Designing a nanobody against the response regulator MprA

The target is MprA, a response regulator from Burkholderiaceae, and the sequence used may be a single domain of it.

Target sequence: MHQPLRILVVDDHELGAQAVALAMTFAGYEAQFAFSGEDALRRLASWTPDIAILDVNMPPPNGFQLAATLRGRRDTEGIYLIAHTSMEESEVQNQGVQAGFDAFCRKGAGADPLMAIISDVQAPN

Starting nanobody: QLQLVESGGGLVQAGGSMRLSCAASRNVRVPNVGWHRQAPGKQRELVAKIGIRSTDYADSVKGRFTISRDNTKNTVYLQMNSLKVEDTAVYYCAAERQSTKKEYWGQGTQVTVSS

Predicted complex (target, then binder):
């Protein structure tokens, strides 16, 4: 199977979500965006990503609540979940692991740290 | 630090089945995991690998071995059916981070298939 990885970007900062999704598209991934946890859940009804990049600081359902919801559903429990946050990793790591995040990426250093995490998700060779 | 620990190996008769487990020390999913084996006097070879949405197998084990993972746990399995004496080897689970090229290997588990 040689389909590009599907990436969903969820962030209530609309320009930010769109910019990350555009960067993923330029890198060769199939990217979509959502501006809330509710919008993300609606999109998942018809499109299942391989990776979801979730801002944790959103109006409810926030990124932690969204992650926990996805882990509780058989059709979405397997999605690779990246917490994308301006908060310090130490502040969110325990709550993020409990919510079901697989990785953490701090905002503010451009797209390169996120791209490194995504490259680790792609199968080698 | 990521640590991988294999279990489930032992002695089995040809034609039998066995399941190996690879447990990761972190409570977070490792996205790409492979099973390798090394028979006495042979080079280590990839047997099977599992990623987020795909699996791949060596030709010598296709149809007999199945790699899988528990979506809620950091554990990867290798189900080995229709075992042959030629499958006798030490089996290792391994992971590689593509971003750094760093490799993580378990200590291995012995599988011995008797005729």
């Amino acid at each position: 199977m040689h389909q590009p990885l599907r990436i969903l970007v969820v962030d209530d900062h609309e320009l930010g979500a769109q910019a990350v999704a555009l960067a993923m598209t330029f890198a060769g991934y199939e990217a979509q965006f959502a501006f809330s946890g509710e919008d993300a859940l609606r999109r998942l009804a018809s499109w299942t990503p391989d990776i979801a990049i979730l801002d944790v600081n959103m109006p409810p359902p926030n990124g932690f609540q969204l992650a926990a919801t996805l882990r509780g559903r058989r059709d979405t429990e397997g999605i690779y979940l990246i917490a994308h946050t301006s908060m310090e990793e130490s502040e969110v790591q325990n709550q993020g692991v409990q919510a079901g995040f697989d990785a953490f990426c701090r905002k503010g250093a451009g797209a390169d740290p996120l791209m490194a995490i995504i490259s680790d998700v792609q199968a080698p060779n | 630090q990521l640590q991988l620990v294999e279990s489930g190996g032992g002695l089995v008769q040809a034609g039998g089945s066995m399941r190996l487990s690879c447990a990761a020390s972190r409570n977070v999913r490792v996205p790409n995991v492979g099973w390798h084996r090394q028979a006495p006097g042979k080079q280590r070879e990839l047997v099977a690998k599992i990623g987020i949405r795909s699996t791949d197998y060596a030709d010598s084990v296709k149809g007999r071995f199945t790699i899988s993972r528990d979506n809620t746990k950091n554990t990867v399995y290798l189900q080995m059916n229709s075992l042959k004496v030629e499958d006798t080897a030490v089996y290792y689970c391994a992971a590689e981070r593509q971003s750094t090229k760093k490799e993580y290997w378990g200590q291995g588990t012995q599988v011995t298939v008797s005729s």

The site combines a hydrophobic patch (Leu5, Tyr80, Val121), three acidic residues (Asp50, Asp102, Asp120) and exposed backbone. The nanobody meets it with all three binding loops, CDR1, CDR2 and CDR3. Numbering is sequential along each chain and follows no antibody scheme. All structures and changes in binding are computed, and none is confirmed by measurement. Each step starts from the best design so far and is compared with it.

Step 1. Problem: Would changing asparagine 27 to valine and arginine 29 to lysine, both in CDR1, disrupt binding? Solution: Yes, predicted binding is weaker, with no reliable pose. Asn27 only grazes target Val97, whereas Arg29 forms a salt bridge with target Asp102 and hydrogen bonds to the backbone of Gly78 and Ile79. Lysine keeps the charge but has fewer hydrogen-bond donors, which may matter, although neither substitution is tested alone.

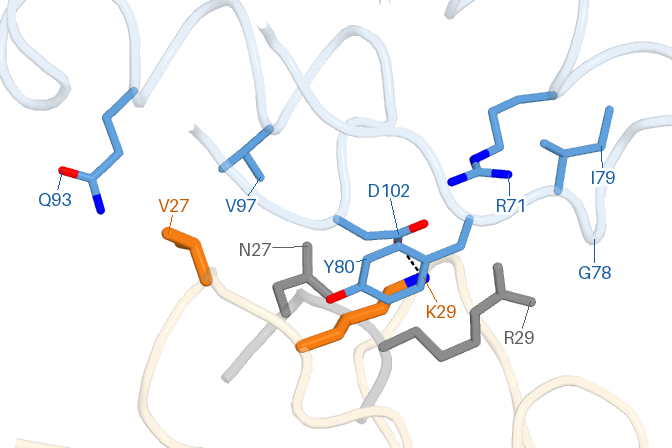
Arginine 29 to lysine and asparagine 27 to valine near target Val97 and Asp102, with old side chains gray, new ones orange and target residues blue. In every panel, a dashed line is a polar contact in that particular model; the text counts only contacts that most of the models share.

Step 2. Problem: State how changing arginine 29 to isoleucine and asparagine 32 to arginine in CDR1 alters the interaction. Solution: The computed interaction is greatly diminished. Isoleucine cannot form the salt bridge to target Asp102, and arginine may upset the hydrogen bonds from Asn32 to the target backbone at Asp120, Val121 and Gln122. Either could be responsible.

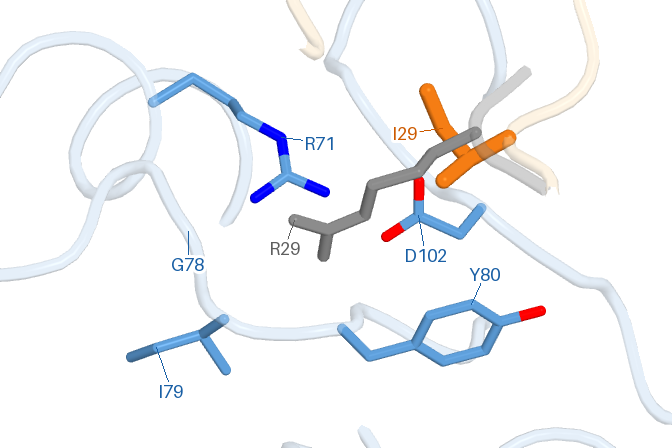
Arginine 29 to isoleucine, overlaid on the earlier pose, near target Gly78, Ile79 and Asp102.

Step 3. Problem: Does changing asparagine 32 to glycine strengthen the nanobody's hold? Solution: No, predicted binding gets weaker, and no dependable pose emerges. Glycine has no side chain to bond with the target backbone or rest against Pro124, and it may also loosen CDR1.

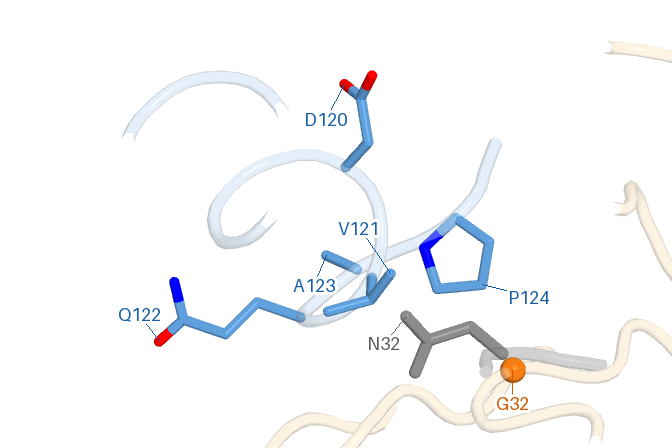
Asparagine 32 to glycine beside target Asp120 through Pro124.

Step 4. Problem: Would changing valine 28 to threonine in CDR1 and glutamate 96 to tyrosine in CDR3 disrupt binding? Solution: No, predicted binding is enhanced, and both are carried forward. Threonine keeps valine's packing against target Asp102 and adds a hydrogen bond to its backbone, while binder Gln98 loses contact with target Pro124. Neither residue at 96 touches the target steadily, but removing a negative charge could suit an acidic site, so the credit cannot be assigned.

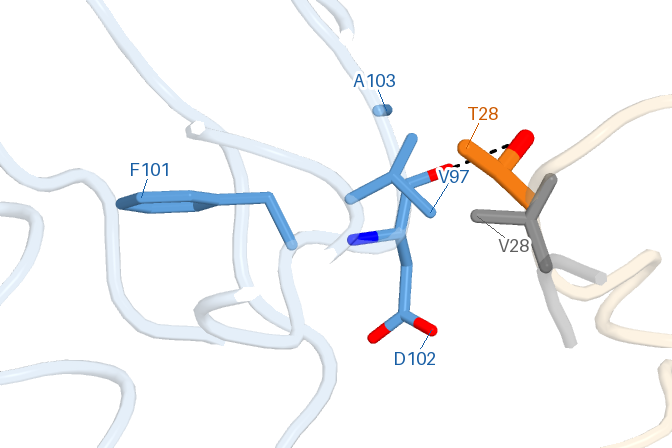
Valine 28 to threonine beside target Phe101, Asp102 and Ala103.

Step 5. Problem: State how changing the binder's asparagine 32 to methionine alters the interaction. Solution: The predicted interaction is about the same, so asparagine stays. Methionine trades hydrogen bonds to the target backbone for packing against Val121. The pose shifts: binder Arg29 and Ile52 gain contacts, while Thr28 leaves target Asp102 and Arg29 loses its bond to Ile79. Gains and losses may cancel.

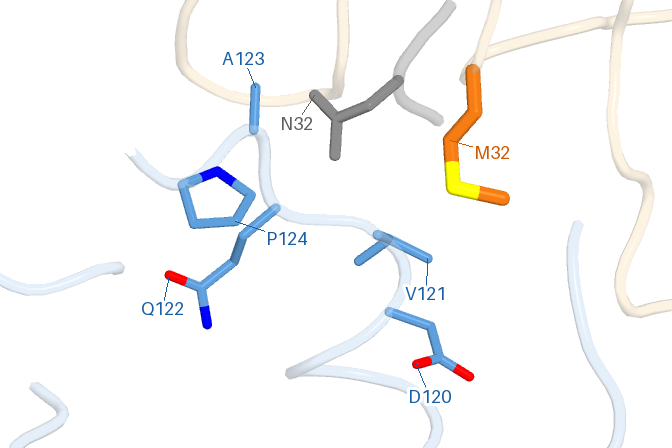
Asparagine 32 to methionine beside target Asp120 and Val121.

Step 6. Problem: Does changing arginine 53 to glutamine in CDR2 and serine 99 to glycine in CDR3 strengthen binding? Solution: No, modelled binding gets much weaker. Arg53 lies against target Leu5 and forms a salt bridge with Asp50, while Ser99 touches target Ala116 and hydrogen bonds to Asp120. The charge and the hydroxyl disappear together, so their effects cannot be separated.

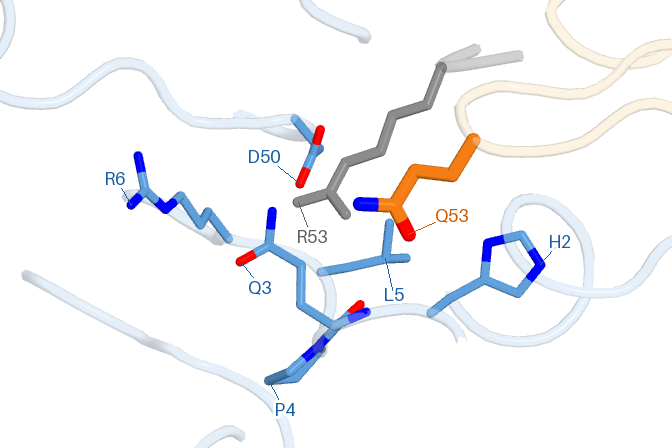
Arginine 53 to glutamine near target Leu5 and Asp50.

Step 7. Problem: Would changing the binder's arginine 29 to tyrosine disrupt binding? Solution: Yes, predicted binding is severely disrupted, leaving no trustworthy pose. A neutral ring cannot replace the salt bridge to target Asp102 and probably misses the backbone of Gly78 and Ile79. Those contacts seem to outweigh any repulsion between Arg29 and the target's nearby Arg71.

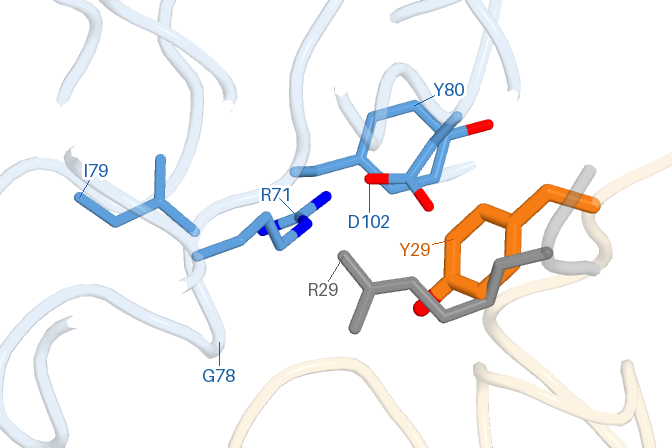
Arginine 29 to tyrosine, overlaid on the earlier pose, near target Arg71 and Asp102.

Step 8. Problem: State how changing the binder's asparagine 32 to serine alters the interaction. Solution: The computed interaction is greatly diminished. Serine is polar but shorter, so it may fail to reach the backbone of target Asp120 and Val121, while offering little of methionine's packing in return.

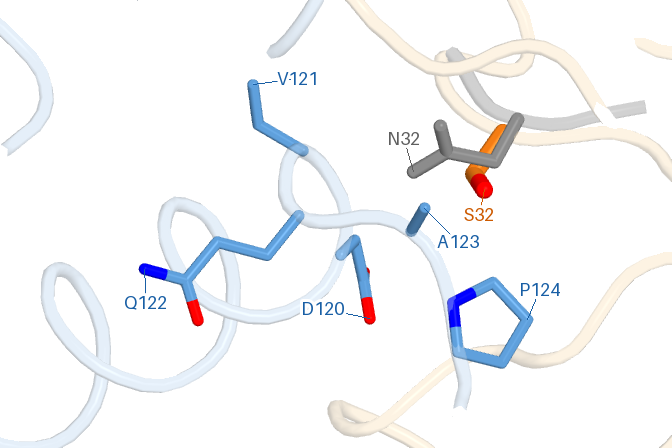
Asparagine 32 to serine beside target Asp120 and Val121.

Step 9. Problem: Does changing isoleucine 52 to threonine in CDR2 strengthen the nanobody's hold? Solution: No, binding is predicted to be far weaker. Ile52 nestles against target Asp50, Tyr80 and Val121. Threonine probably underfills this largely hydrophobic spot and puts a hydroxyl where burial is costly.

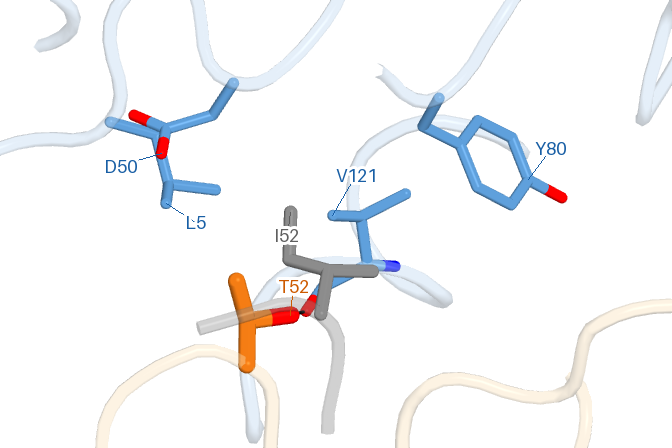
Isoleucine 52 to threonine near target Asp50, Tyr80 and Val121.

Step 10. Problem: Would changing proline 31 to leucine in CDR1 and arginine 53 to phenylalanine in CDR2 disrupt binding? Solution: Yes, modelled binding falls sharply. Pro31 sits against target Tyr80, Asp120 and Val121 and may stiffen its loop, while phenylalanine cannot keep the salt bridge to target Asp50. Either substitution could explain the fall.

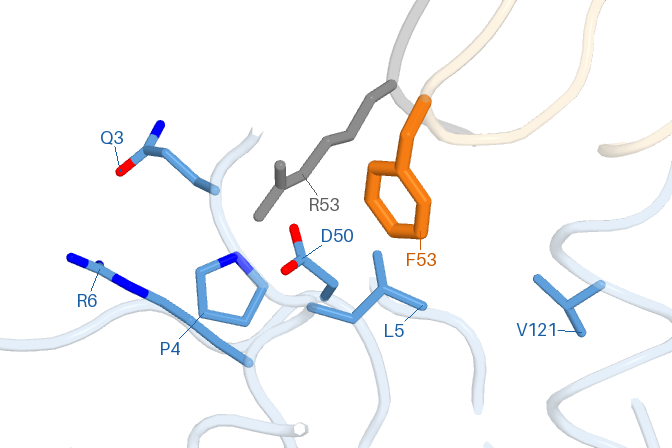
Arginine 53 to phenylalanine near target Leu5 and Asp50.

Step 11. Problem: State how changing asparagine 27 to tyrosine and asparagine 32 to glutamate in CDR1 alters the interaction. Solution: The predicted interaction is greatly diminished. Asn27 only brushes target Gln93 and Val97, where tyrosine might crowd, and glutamate would bring a negative charge toward target Asp120. With no reliable pose, both explanations remain tentative.

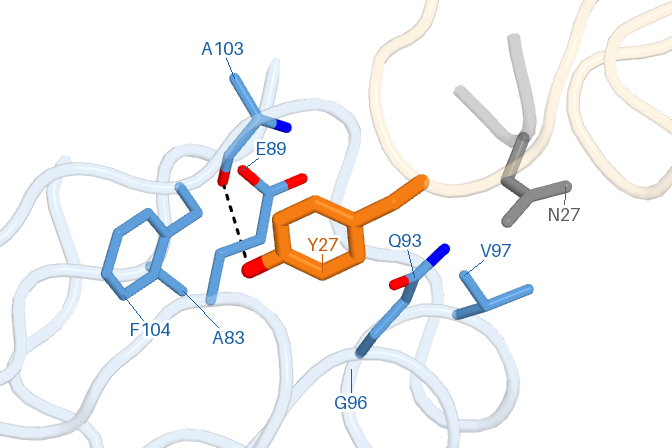
Asparagine 27 to tyrosine near target Gln93 and Val97.

Step 12. Problem: Does changing the binder's arginine 29 to glycine and serine 99 to glycine strengthen binding? Solution: No, computed binding gets much weaker. The side chains that engage target Asp102 and Asp120 are both removed, and both loops may become more flexible. The share of each substitution is unknown.

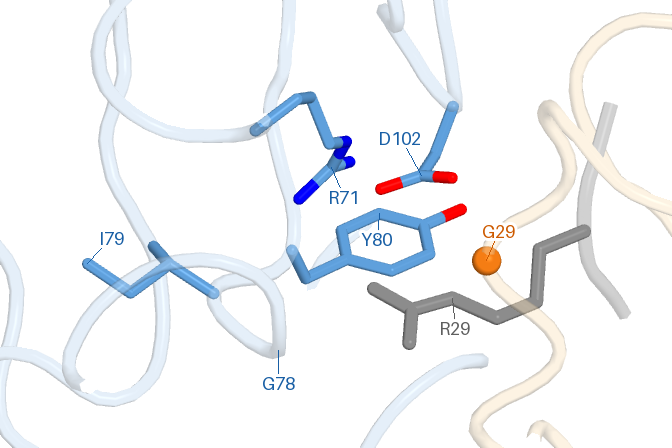
Arginine 29 to glycine near target Gly78, Ile79 and Asp102.

Step 13. Problem: Would changing the binder's asparagine 32 to tryptophan disrupt binding? Solution: No, predicted binding looks undisturbed, and asparagine stays. Tryptophan hydrogen bonds to the target backbone at Val121 and Gln122 and lies along Val121 through Pro124. The added packing may be offset by losing the bond to target Asp120 and binder Ile52's contact with target Asp50.

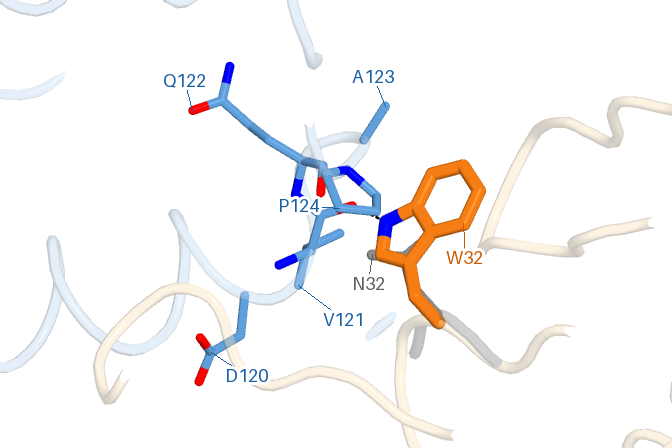
Asparagine 32 to tryptophan beside target Asp120 through Pro124.

Step 14. Problem: State how changing arginine 97 to aspartate in CDR3 alters the interaction. Solution: The modelled interaction is greatly diminished, with no dependable pose. Arg97 rests against target Asp120 in a salt bridge, so reversing its charge probably turns attraction into repulsion.

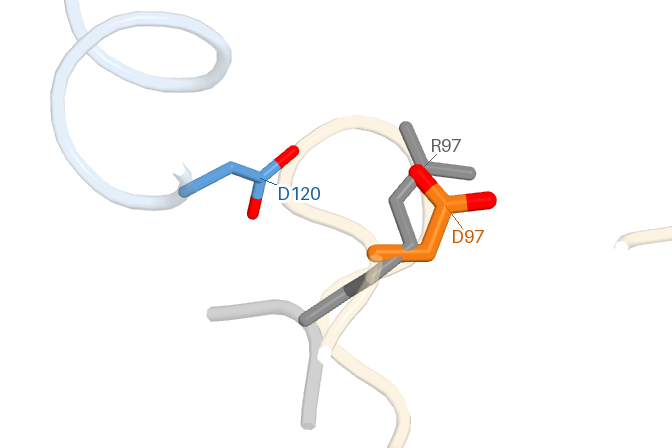
Arginine 97 to aspartate, overlaid on the earlier pose, near target Asp120.

Step 15. Problem: Does changing serine 99 to methionine in CDR3 strengthen the nanobody's hold? Solution: Yes, predicted binding strengthens, and methionine is carried forward. The pose shifts, and residue 99 leaves target Ala116 and Asp120 to lie against Gln93, Gly96 and Phe101 through Phe104, its backbone hydrogen bonding to Gln93 and Asp102. A long, flexible, nonpolar side chain plausibly suits this partly aromatic surface, enough to outweigh binder Thr28 losing target Asp102.

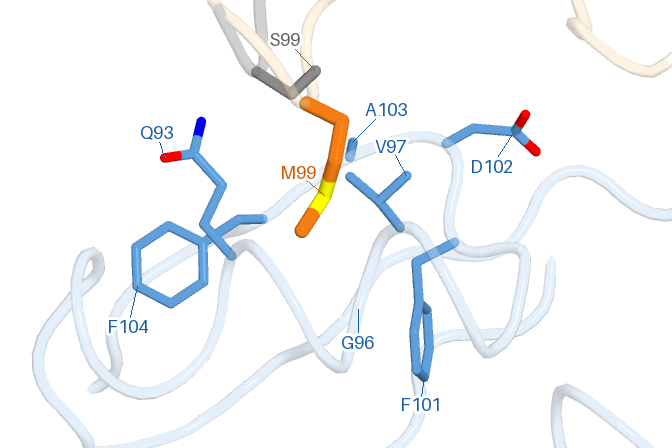
Serine 99 to methionine, with the old binder overlaid on the new pose, near target Gln93, Phe101 and Phe104.

Step 16. Problem: Would changing the binder's asparagine 32 to lysine disrupt binding? Solution: No, predicted binding is enhanced, and lysine is carried forward. It gives up asparagine's contacts with target Val121, keeps the hydrogen bond to the Asp120 backbone and adds a salt bridge to that residue. The new charge pair is the likely benefit.

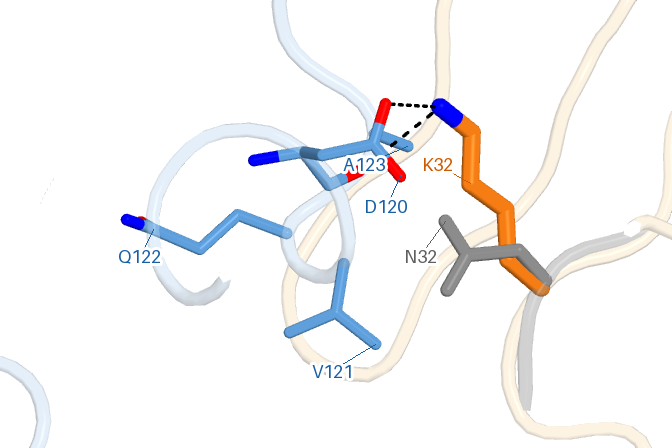
Asparagine 32 to lysine beside target Asp120 and Val121.

Step 17. Problem: State how changing the binder's methionine 99 to serine alters the interaction. Solution: The computed interaction is greatly diminished. The backbone hydrogen bonds to target Gln93 and Asp102 survive, but packing shrinks to Phe104 alone. In CDR2, Lys49, Ile52 and Ser54 also lose contacts along target Val121 through Ala123. This suggests that methionine's bulk helps seat the wider interface.

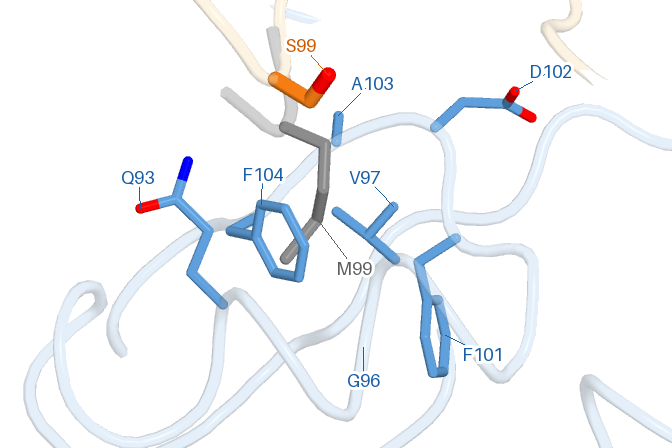
Methionine 99 to serine near target Gln93, Asp102 and Phe104.

The best design overall comes from step 16. It carries Thr28, Lys32, Tyr96 and Met99 and is predicted to bind far better than the start, with moderate confidence in the modelled interface.

Final nanobody: QLQLVESGGGLVQAGGSMRLSCAASRNTRVPKVGWHRQAPGKQRELVAKIGIRSTDYADSVKGRFTISRDNTKNTVYLQMNSLKVEDTAVYYCAAYRQMTKKEYWGQGTQVTVSS

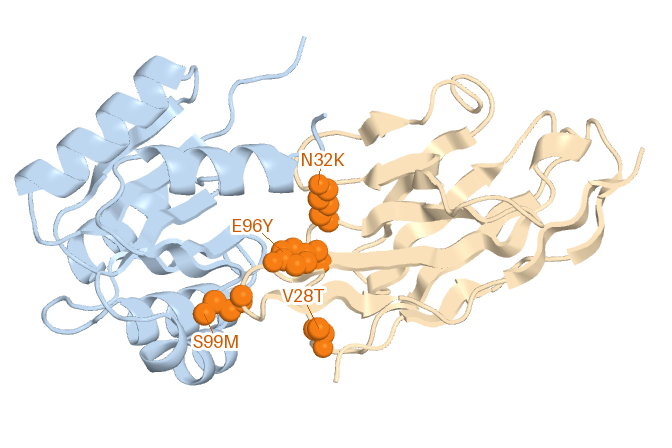
The final complex, with the target pale blue, the binder pale orange and side chains that differ from the start as orange spheres.

The predictions favor a positive binder side chain at each of the site's three aspartates: Arg29 at Asp102, Arg53 at Asp50 and Lys32 at Asp120. They also favor nonpolar packing, with Pro31 and Ile52 against target Tyr80 and Met99 against target Phe101 through Phe104. Hydrogen bonds from CDR2 to the target backbone at Val121, Gln122 and Pro124 round out the interface. The case for Pro31 and Arg53 is less direct, since they change only in paired substitutions.

On the binder, the predictions argue against tyrosine at 29, threonine at 52, serine at 99 and aspartate at 97, although Arg97 is not among the final contacts. Position 32 tolerates bulky methionine or tryptophan but fares poorly with glycine or serine, so it appears to need a side chain that reaches the target, with lysine favored once Met99 is in place.